User: The target is oxalate decarboxylase from Hyphomicrobiales.

Target sequence: MSKLHFSRSTSAPKNERFFRISAANFPALKGVAIQDLDMAPGELRSAHLHPNAAQLDYCISGNGEVGIVGPDGDHHMIPLHPGDAAFVPQGYVHWIENTSTAQARFILIATHERPETIEVQAMNAAIPANQK

Starting binder: MLLEKLRELYEKLKKEAEKFYEEKGDEEIYMKLKHILYMAGYIVNLYEPEDKEVREAMIKFLERYLDEVKDVDFPEIRELIKEIKEVLEELRKQ

Backbone model:
């Protein structure tokens, strides 16, 4: 029986496109991957989408904001305070920003064990100017 | 031109996906069609020509999801999938 103990990796790249806990390093994992995002004041995880996963963004500490833009250009801004969560439907372009003056921490949970990521930060029109 | 053609096919697929769901009730295939429409919608509505890497990535994933439903038991959708794949192939050459 494998041990399912998760710990924060110090080798994770900043502005991560990868889920740190996934089937890539826990082969028995099914239907879920987890990213622990630690963001400096005003830091932005720029716009991207996961074509094979939906995502739940949970705020542990600090304050954040999740932006979501649909394919017709509609956008929604979802403020996150500690204990709040935002749901990103599968394939939706989204971003997350630390809107506080302190470090903010989020847990991002994807509904796939090997989430794929398309970075789309250069998209125009529906993405607010501060996200370009 | 190609984006206008893709937009036409996108709008047709939107309509046919709703008809498919109403007639067949297959939620799994319907959600796959909706996901295809989300990806295609970004290309036709929010596409930035100067970012070829993003364009290629979006087309690659869209083609993969089109392949997942290419054999759907709904002839109008099968034909639209074929036409969309043809437009995407030409769009990739640009």
């Amino acid at each position: 029986m494998s041990k399912l103990h998760f710990s924060r990796s110090t080798s994770a790249p900043k502005n991560e496109r990868f889920f740190r806990i996934s089937a890539a390093n826990f082969p028995a994992l099914k239907g879920v991957a987890i990213q622990d995002l630690d963001m400096a004041p005003g830091e932005l995880r720029s716009a991207h989408l996961h074509p094979n996963a939906a995502q739940l963004d949970y705020c542990i500490s600090g304050n954040g904001e999740v932006g979501i833009v649909g394919p017709d250009g509609d956008h929604h801004m979802i403020p996150l305070h500690p204990g709040d969560a935002a749901f990103v439907p599968q394939g939706y372009v989204h971003w997350i920003e630390n809107t506080s003056t302190a470090q903010a921490r989020f847990i991002l949970i994807a509904t796939h064990e090997r989430p794929e990521t398309i970075e789309v930060q250069a998209m125009n029109a529906a993405i607010p100017a501060n996200q370009k | 031109m190609l984006l206008e053609k893709l937009r036409e096919l996108y709008e047709k697929l939107k309509k046919e996906a709703e008809k498919f769901y109403e007639e067949k009730g297959d939620e799994e295939i319907y959600m796959k069609l909706k996901h295809i429409l989300y990806m295609a919608g970004y290309i036709v509505n929010l596409y930035e020509p100067e970012d070829k890497e993003v364009r290629e990535a979006m087309i690659k994933f869209l083609e993969r999801y089109l392949d997942e439903v290419k054999d759907v038991d709904f002839p109008e959708i099968r034909e639209l999938i074929k036409e969309i794949k043809e437009v995407l192939e030409e769009l990739r050459k640009q």

All structures and binding effects here are model predictions, so experiments might show something different.

The first mutant carries N45S and E48P in the binder's helix 2 and D51F in the following loop. The starting design, our baseline, has no reliable pose, so its contacts are unknown. Is this mutant predicted to bind less well than the baseline?

Expert: Yes, less well in the predictions, so the baseline stays. The mutant cannot be placed reliably either, leaving no contacts to explain the drop.

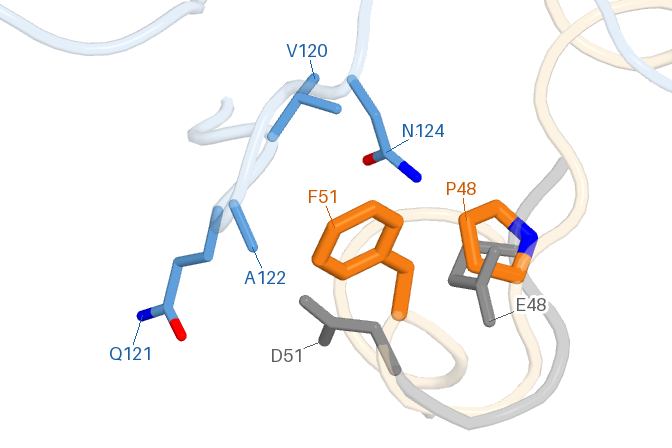
D51F and E48P near target Val120, Gln121, Ala122 and Asn124, with old side chains gray, new ones orange and target residues blue. Each close-up shows one of several predicted models, with close polar atoms joined by dashes; the text counts only contacts that most of the models share.

User: Comment on whether Y42E in helix 2 with D51G in the loop, again with no known contacts, favors or disfavors binding.

Expert: The pair disfavors predicted binding and is dropped. The pose remains uncertain, and so does the reason.

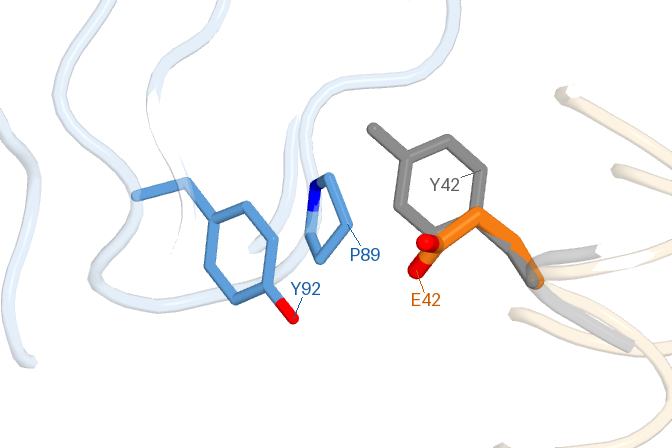
Y42E near target Pro89 and Tyr92, with the old binder laid onto the new pose.

User: L46F is in helix 2 and E50F in the loop, and neither old residue has a known partner. Up, down, or flat: binding after both?

Expert: Up, by a large predicted margin, and this becomes the baseline. The binder now has a well-defined pose, with Phe46 against target Gly73 and Met123, and Phe50 against target Val120 and Met123. The two rings probably anchor it by covering a shared hydrophobic patch, though their contributions cannot be separated.

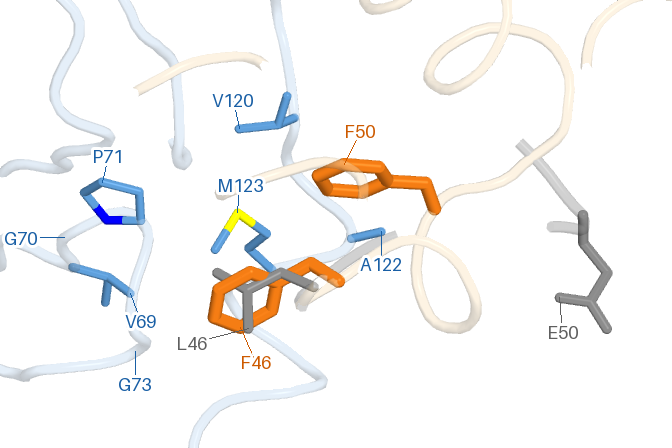
L46F and E50F with target Gly73, Val120, Met123 and their neighbors.

User: Binder Tyr30 in helix 2 has no consistent target contact, while Phe61 in helix 3 rests on target Pro51, Glu116 and Ile118. Suppose Y30R and F61K are introduced. What happens to binding?

Expert: It is predicted to weaken greatly, so neither is kept. No dependable pose remains. Lysine may be a poor partner for the nonpolar proline and isoleucine, although Y30R could also disturb the binder's own fold.

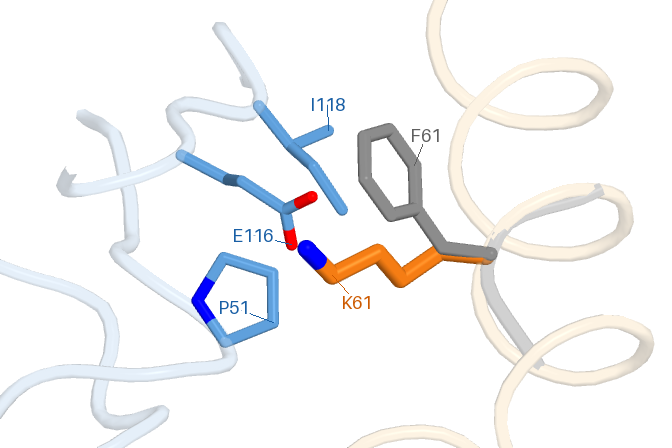
F61K laid onto the earlier pose, beside target Pro51, Glu116 and Ile118.

User: Binder Tyr38 in helix 2 lies against target Pro71 and Tyr92, and binder Arg64 in helix 3 forms a salt bridge with target Glu116. How does Y38E with R64V look for binding?

Expert: Poor; predicted binding deteriorates, and the baseline holds. Glu38 keeps the tyrosine's partners, but Val64 makes no lasting contact, and binder Tyr42 loses touch with target Leu49. The missing salt bridge may contribute, but either mutation could be responsible.

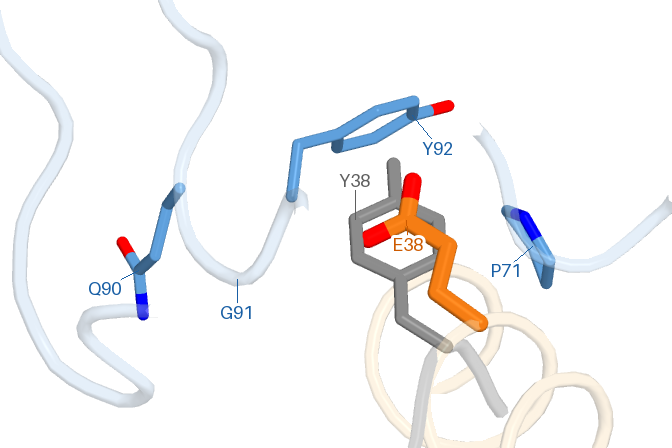
Y38E with target Pro71, Gln90, Gly91 and Tyr92.

User: Binder Pro49, at the end of helix 2, touches target Ala126, and binder Arg64 pairs with target Glu116. Does the mutant with P49K and R64A bind less well than the baseline?

Expert: No, it is predicted to bind better, and both mutations carry forward. Lys49 only grazes target Ala122, and Ala64 gives up the salt bridge. Binder Tyr10 also loses a hydrogen bond to target Asp72, while binder Tyr42 and Met58 lose packing against target Leu49. These contacts do not explain the gain, but they suggest that the salt bridge is dispensable.

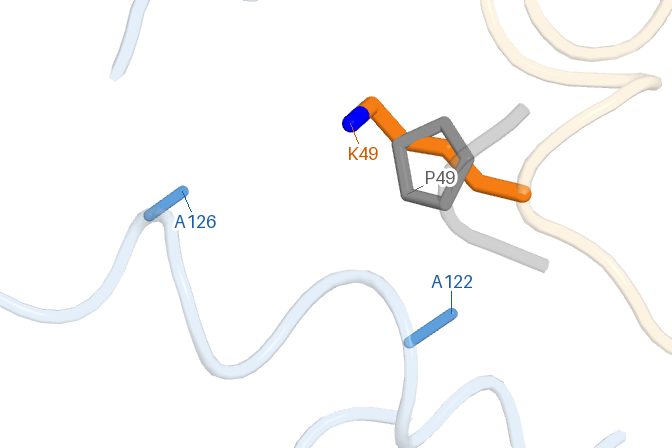
P49K with target Ala122 and Ala126.

User: In helix 2, binder His35 leans on target Gln90, and binder Phe46 on target Gly73 and Met123. Comment on whether H35N with F46N favors or disfavors binding.

Expert: It strongly disfavors computed binding, and the baseline is unchanged. The binder no longer has a clear placement. A small polar asparagine probably cannot replace the ring on target Met123, though H35N may share the blame.

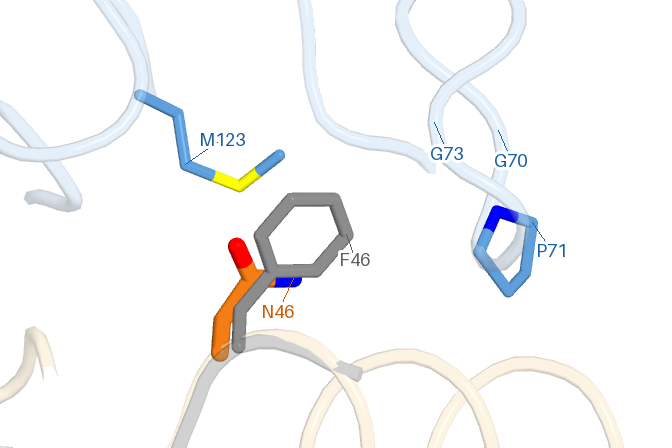
F46N laid onto the earlier pose, near target Gly70, Pro71, Gly73 and Met123.

User: Binder Tyr42 hydrogen-bonds to the backbone of target Val69 and Val93, nestling among target Gly70, Pro71, Tyr92, Val93 and Met123. Binder Tyr38 meets target Pro71 and Tyr92, and binder Phe61 meets target Pro51, Glu116 and Ile118. Up, down, or flat: binding after Y38I, Y42G and F61W?

Expert: Down, steeply, in the predictions, and none is kept. The pose becomes uncertain. Y42G is the natural suspect, since glycine removes a well-connected side chain and tends to destabilize helices, but it is not tested alone.

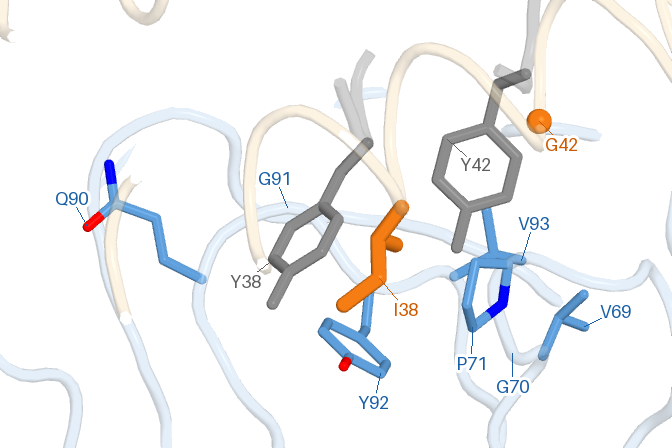
Y42G and Y38I with target Val69, Pro71, Tyr92, Val93 and their neighbors.

User: Binder Gly41 in helix 2 just brushes target Pro71. Binder His35 contacts target Gln90, and binder Phe46 contacts target Gly73 and Met123. Suppose H35K, G41I and F46V go in. What happens to binding?

Expert: It is expected to weaken sharply, so the baseline stands. With no trustworthy pose, the reasons are tentative: valine may cover too little of the patch under Phe46, and isoleucine may crowd a spot where glycine lets the helix approach closely.

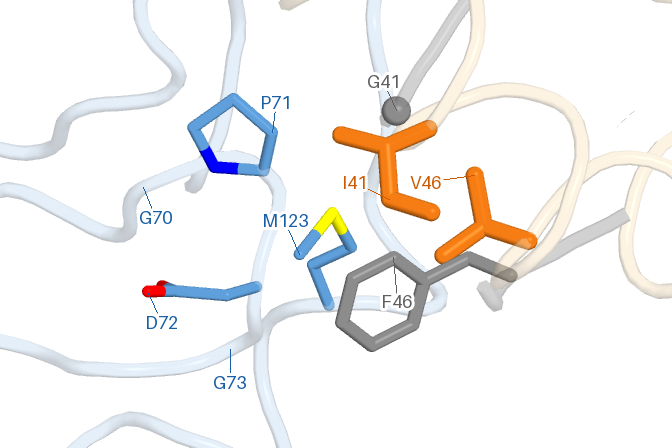
F46V and G41I laid onto the earlier pose, near target Pro71, Asp72, Gly73 and Met123.

User: Binder Tyr42 bonds to the target backbone at Val69 and Val93, and binder Asn45 does so at Pro71. Binder Val54 in helix 3 skims target Ile118, Glu119 and Val120. How do Y42M, N45W and V54M look for binding?

Expert: Very poor; modelled binding deteriorates badly, and all three are discarded. The mutant has no settled pose. Losing the groups behind both sets of backbone hydrogen bonds is a plausible cause, perhaps worsened by the bulk of tryptophan.

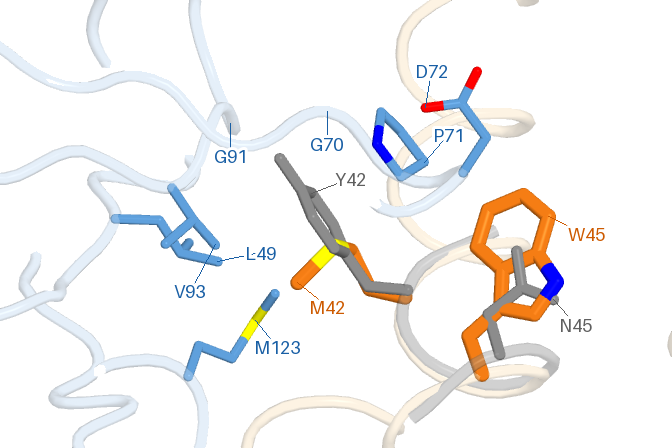
Y42M and N45W laid onto the earlier pose, near target Gly70, Pro71, Asp72 and Val93.

User: Binder Phe46 covers target Gly73 and Met123. In helix 3, binder Met58 lightly touches target Leu49 and Ile118, and binder Phe61 sits on target Pro51, Glu116 and Ile118. Does the mutant with F46T, M58Y and F61R bind less well than the baseline?

Expert: Yes, far less well by prediction, and it is set aside. Its position on the target is unresolved. Swapping two phenylalanines for polar side chains probably strips hydrophobic packing from both helices at once.

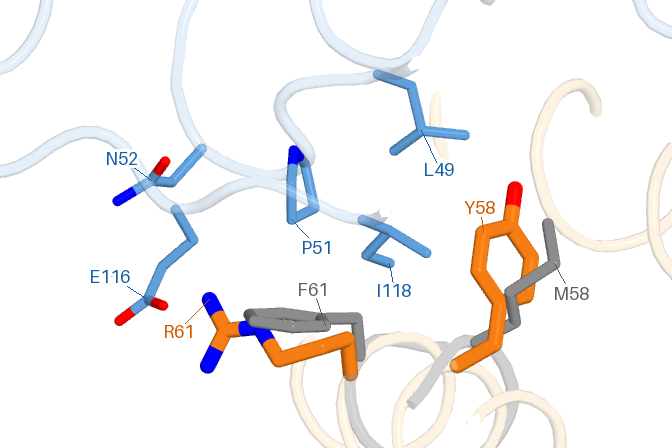
F61R and M58Y laid onto the earlier pose, near target Leu49, Pro51, Glu116 and Ile118.

User: Binder Tyr38 contacts target Pro71 and Tyr92, binder Phe61 contacts target Pro51, Glu116 and Ile118, and binder Ala64 has no regular partner. Comment on whether combining Y38D, F61V and A64R favors or disfavors binding.

Expert: It favors predicted binding, and this mutant becomes the baseline. Asp38 retains both of the tyrosine's partners, Val61 keeps only target Pro51, and Arg64 again forms the salt bridge with target Glu116. That bridge may help, although an earlier mutant improves while losing it. No single mutation can take the credit, but neither 38 nor 61 appears to need a ring.

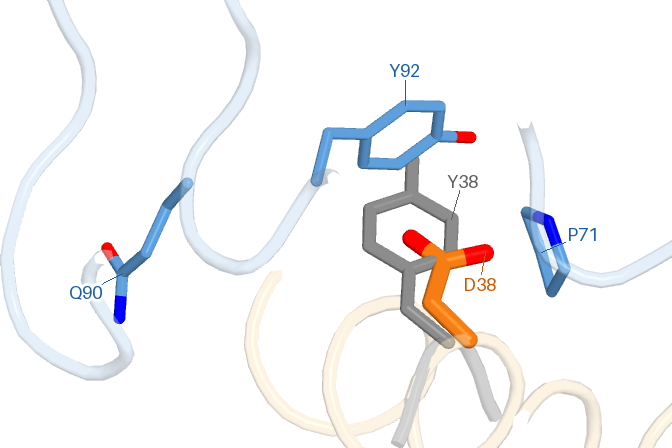
Y38D with target Pro71, Gln90 and Tyr92.

User: Binder Asp38 now sits against target Pro71 and Tyr92, and binder Ala57 in helix 3 against target Ile118. Up, down, or flat: binding after D38F and A57S?

Expert: Down, with a large predicted loss, so the baseline stays. Both new residues keep the same partners. Binder Tyr42 gains target Met123 and binder Met58 gains target Ile118, while binder Phe46 loses target Gly73. Serine may suit the nonpolar isoleucine less well than alanine, but the contacts do not account for so large a drop.

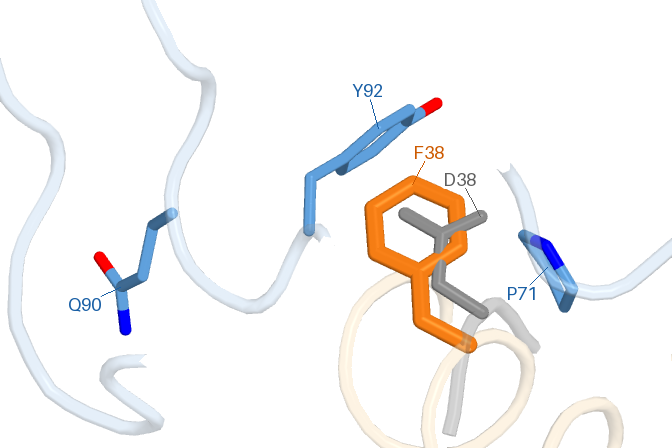
D38F with target Pro71, Gln90 and Tyr92.

User: Suppose D38V and Y42M are introduced, replacing the aspartate on target Pro71 and Tyr92 and the tyrosine bonded to target Val69 and Val93. What happens to binding?

Expert: It is predicted to weaken, and neither is retained. Val38 adds target Gly91, and Met42 preserves the tyrosine's packing but not its hydrogen bonds. Binder Tyr10 gains a hydrogen bond to target Asp72, and binder Met39 and Phe46 reach target Pro51 and Val69, respectively. A loss despite these additions suggests that the hydroxyl of Tyr42 matters, though D38V may also cost something.

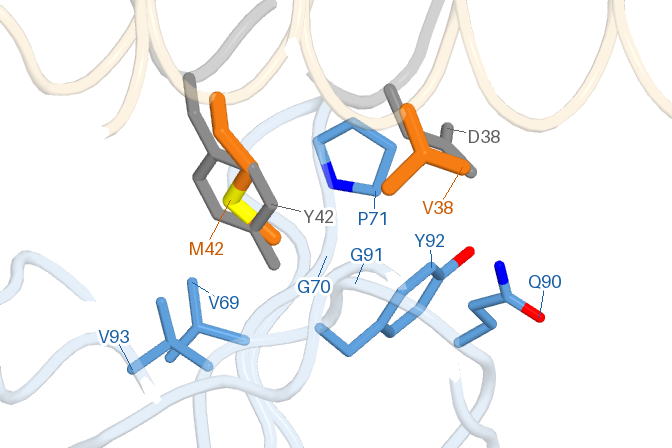
Y42M and D38V with target Val69, Pro71, Gly91, Tyr92 and Val93.

User: Binder Asp38 rests on target Pro71 and Tyr92, while its helix neighbor Met39 only skims target Leu49 and Gly91. How does D38M with M39Y look for binding?

Expert: Poor; computed binding deteriorates, leaving the baseline in place. Met38 adds target Gly91, Tyr39 lies against target Pro51 and hydrogen-bonds to its backbone, and binder Met58 settles onto target Leu49 and Ile118. However, binder Tyr42 loses its packing with target Tyr92, as does binder Tyr65 with target Pro51. The new tyrosine may compete for a spot that is already occupied.

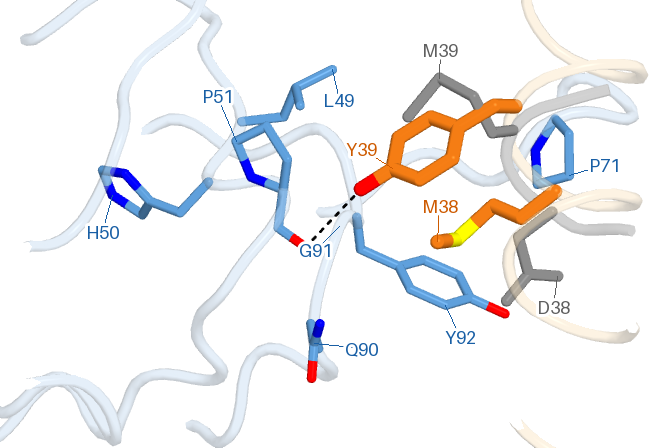
D38M and M39Y with target Leu49, Pro51, Pro71, Gly91 and Tyr92.

User: Binder Tyr65 in helix 3 lies on target Pro51 and hydrogen-bonds to its backbone, while binder Phe46 covers target Gly73 and Met123. Does the mutant with F46V and Y65N bind less well than the baseline?

Expert: Yes, much less well in the predictions, so it is dropped. The binder shifts, with Val46 on target Val69 and Asn65 scarcely reaching target Gln90. Binder Phe50 picks up target Val69 and Val93, and binder Asp38 trades packing against target Pro71 for a hydrogen bond to target Tyr92. Binder His35 and Tyr42 lose their packing with target Gln90 and Val93, respectively. The two removed rings probably help hold the binder in register.

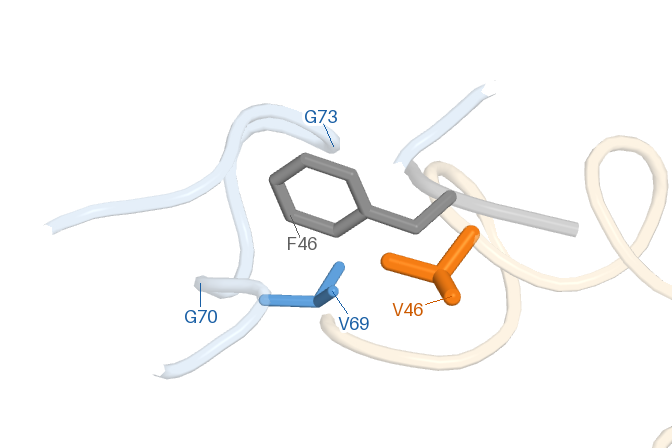
F46V near target Val69, Gly70 and Gly73, with the old binder laid onto the new pose.

User: Binder Tyr42 reaches the backbone of target Val69 and Val93, and binder Val61 touches target Pro51. Comment on whether Y42N with V61M favors or disfavors binding.

Expert: It heavily disfavors predicted binding, and the baseline holds. No convincing pose emerges. Asparagine can form hydrogen bonds but is probably too short to make the tyrosine's or fill its space. The share due to V61M is unknown.

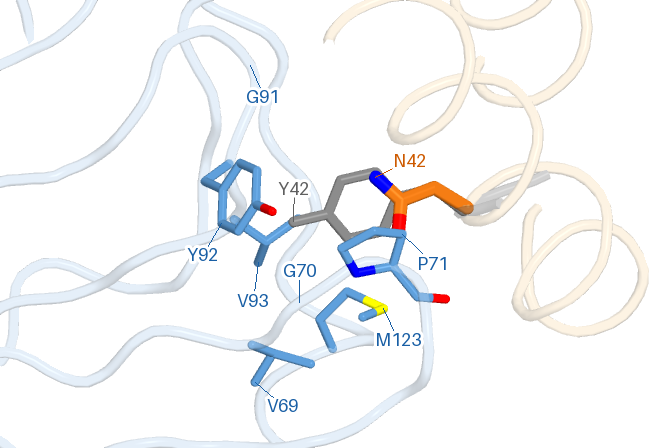
Y42N laid onto the earlier pose, near target Val69, Pro71, Tyr92 and Val93.

User: Binder Asp38 contacts target Pro71 and Tyr92, and binder Tyr65 both touches and hydrogen-bonds to target Pro51. Up, down, or flat: binding after D38R and Y65M?

Expert: Flat; predicted binding is about the same, and the baseline is kept. Arg38 holds the same partners, adds target Gly91 and hydrogen-bonds to the backbone of target Gln90. Met65 stays on target Pro51 without the hydrogen bond. Binder Tyr42 gains target Met123, and binder Met58 and Val61 gain target Ile118. These additions may offset the lost bond.

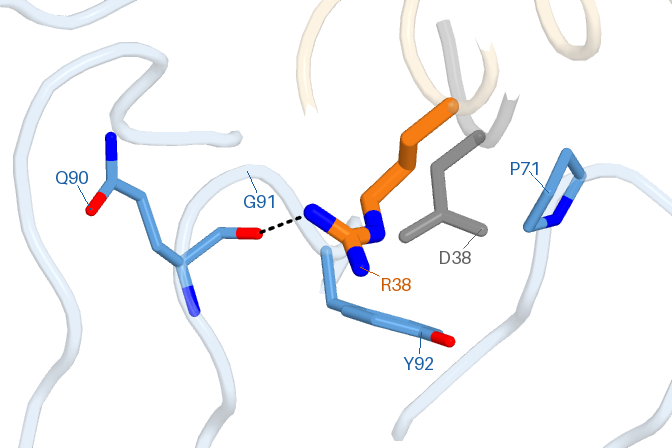
D38R with target Pro71, Gln90, Gly91 and Tyr92.

User: Binder Phe46 lies over target Gly73 and Met123, and binder Met58 brushes target Leu49. Suppose F46H and M58W are introduced. What happens to binding?

Expert: It is expected to weaken severely, so neither carries forward. The pose is no longer well defined. Histidine may be too polar to stand in for phenylalanine, and tryptophan may be too large at 58.

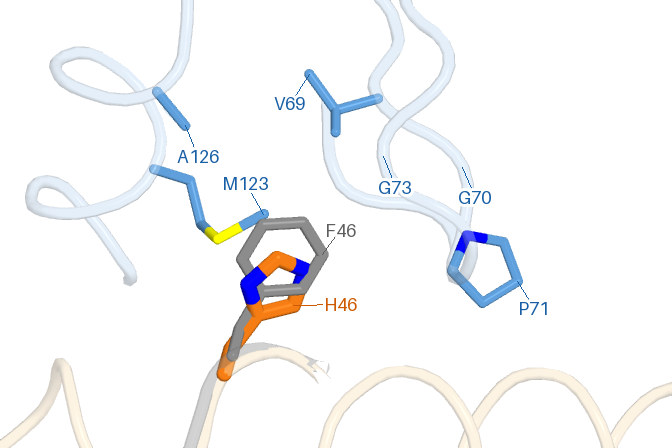
F46H laid onto the earlier pose, near target Val69, Gly73, Met123 and Ala126.

User: Which design ranks best overall?

Expert: The one carrying Y38D, L46F, P49K, E50F and F61V. It has a confidently modelled interface and is predicted to bind far better than the start.

Final binder: MLLEKLRELYEKLKKEAEKFYEEKGDEEIYMKLKHILDMAGYIVNFYEKFDKEVREAMIKVLERYLDEVKDVDFPEIRELIKEIKEVLEELRKQ

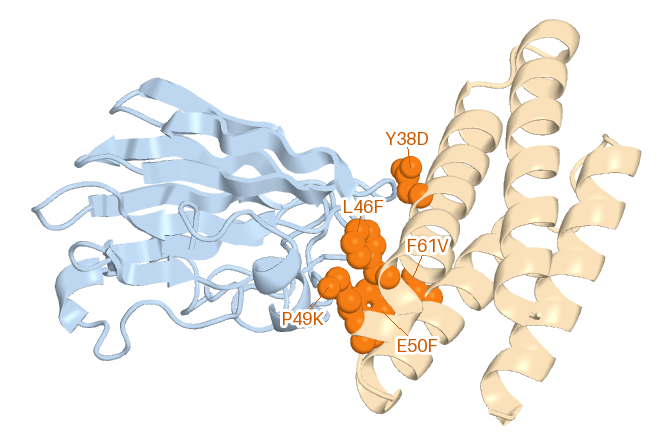
The whole final complex, with the target pale blue, the binder pale orange and side chains that differ from the start as orange spheres.

User: What does this target want from a binder?

Expert: Every mutant changes several residues, so preferences at single positions are inferences. The predictions favor phenylalanines at binder 46 and 50 around target Met123, and a tyrosine at binder 42 that bonds to the backbone of target Val69 and Val93. Binder His35 and Asn45 support these at target Gln90 and Pro71.

On helix 3, they favor nonpolar contact from Ala57 to target Ile118 and from Val61 to target Pro51. Binder Tyr65 also holds that proline, though methionine serves when paired with Arg38. The salt bridge from binder Arg64 to target Glu116 appears optional. Binder 38 does well with aspartate and can accept arginine, while mutants with glutamate or a hydrophobic replacement there fare worse.

The predictions argue against smaller or more polar residues at binder 46, replacing Tyr42, a positive charge at 61, and added bulk at 41, 45 or 58.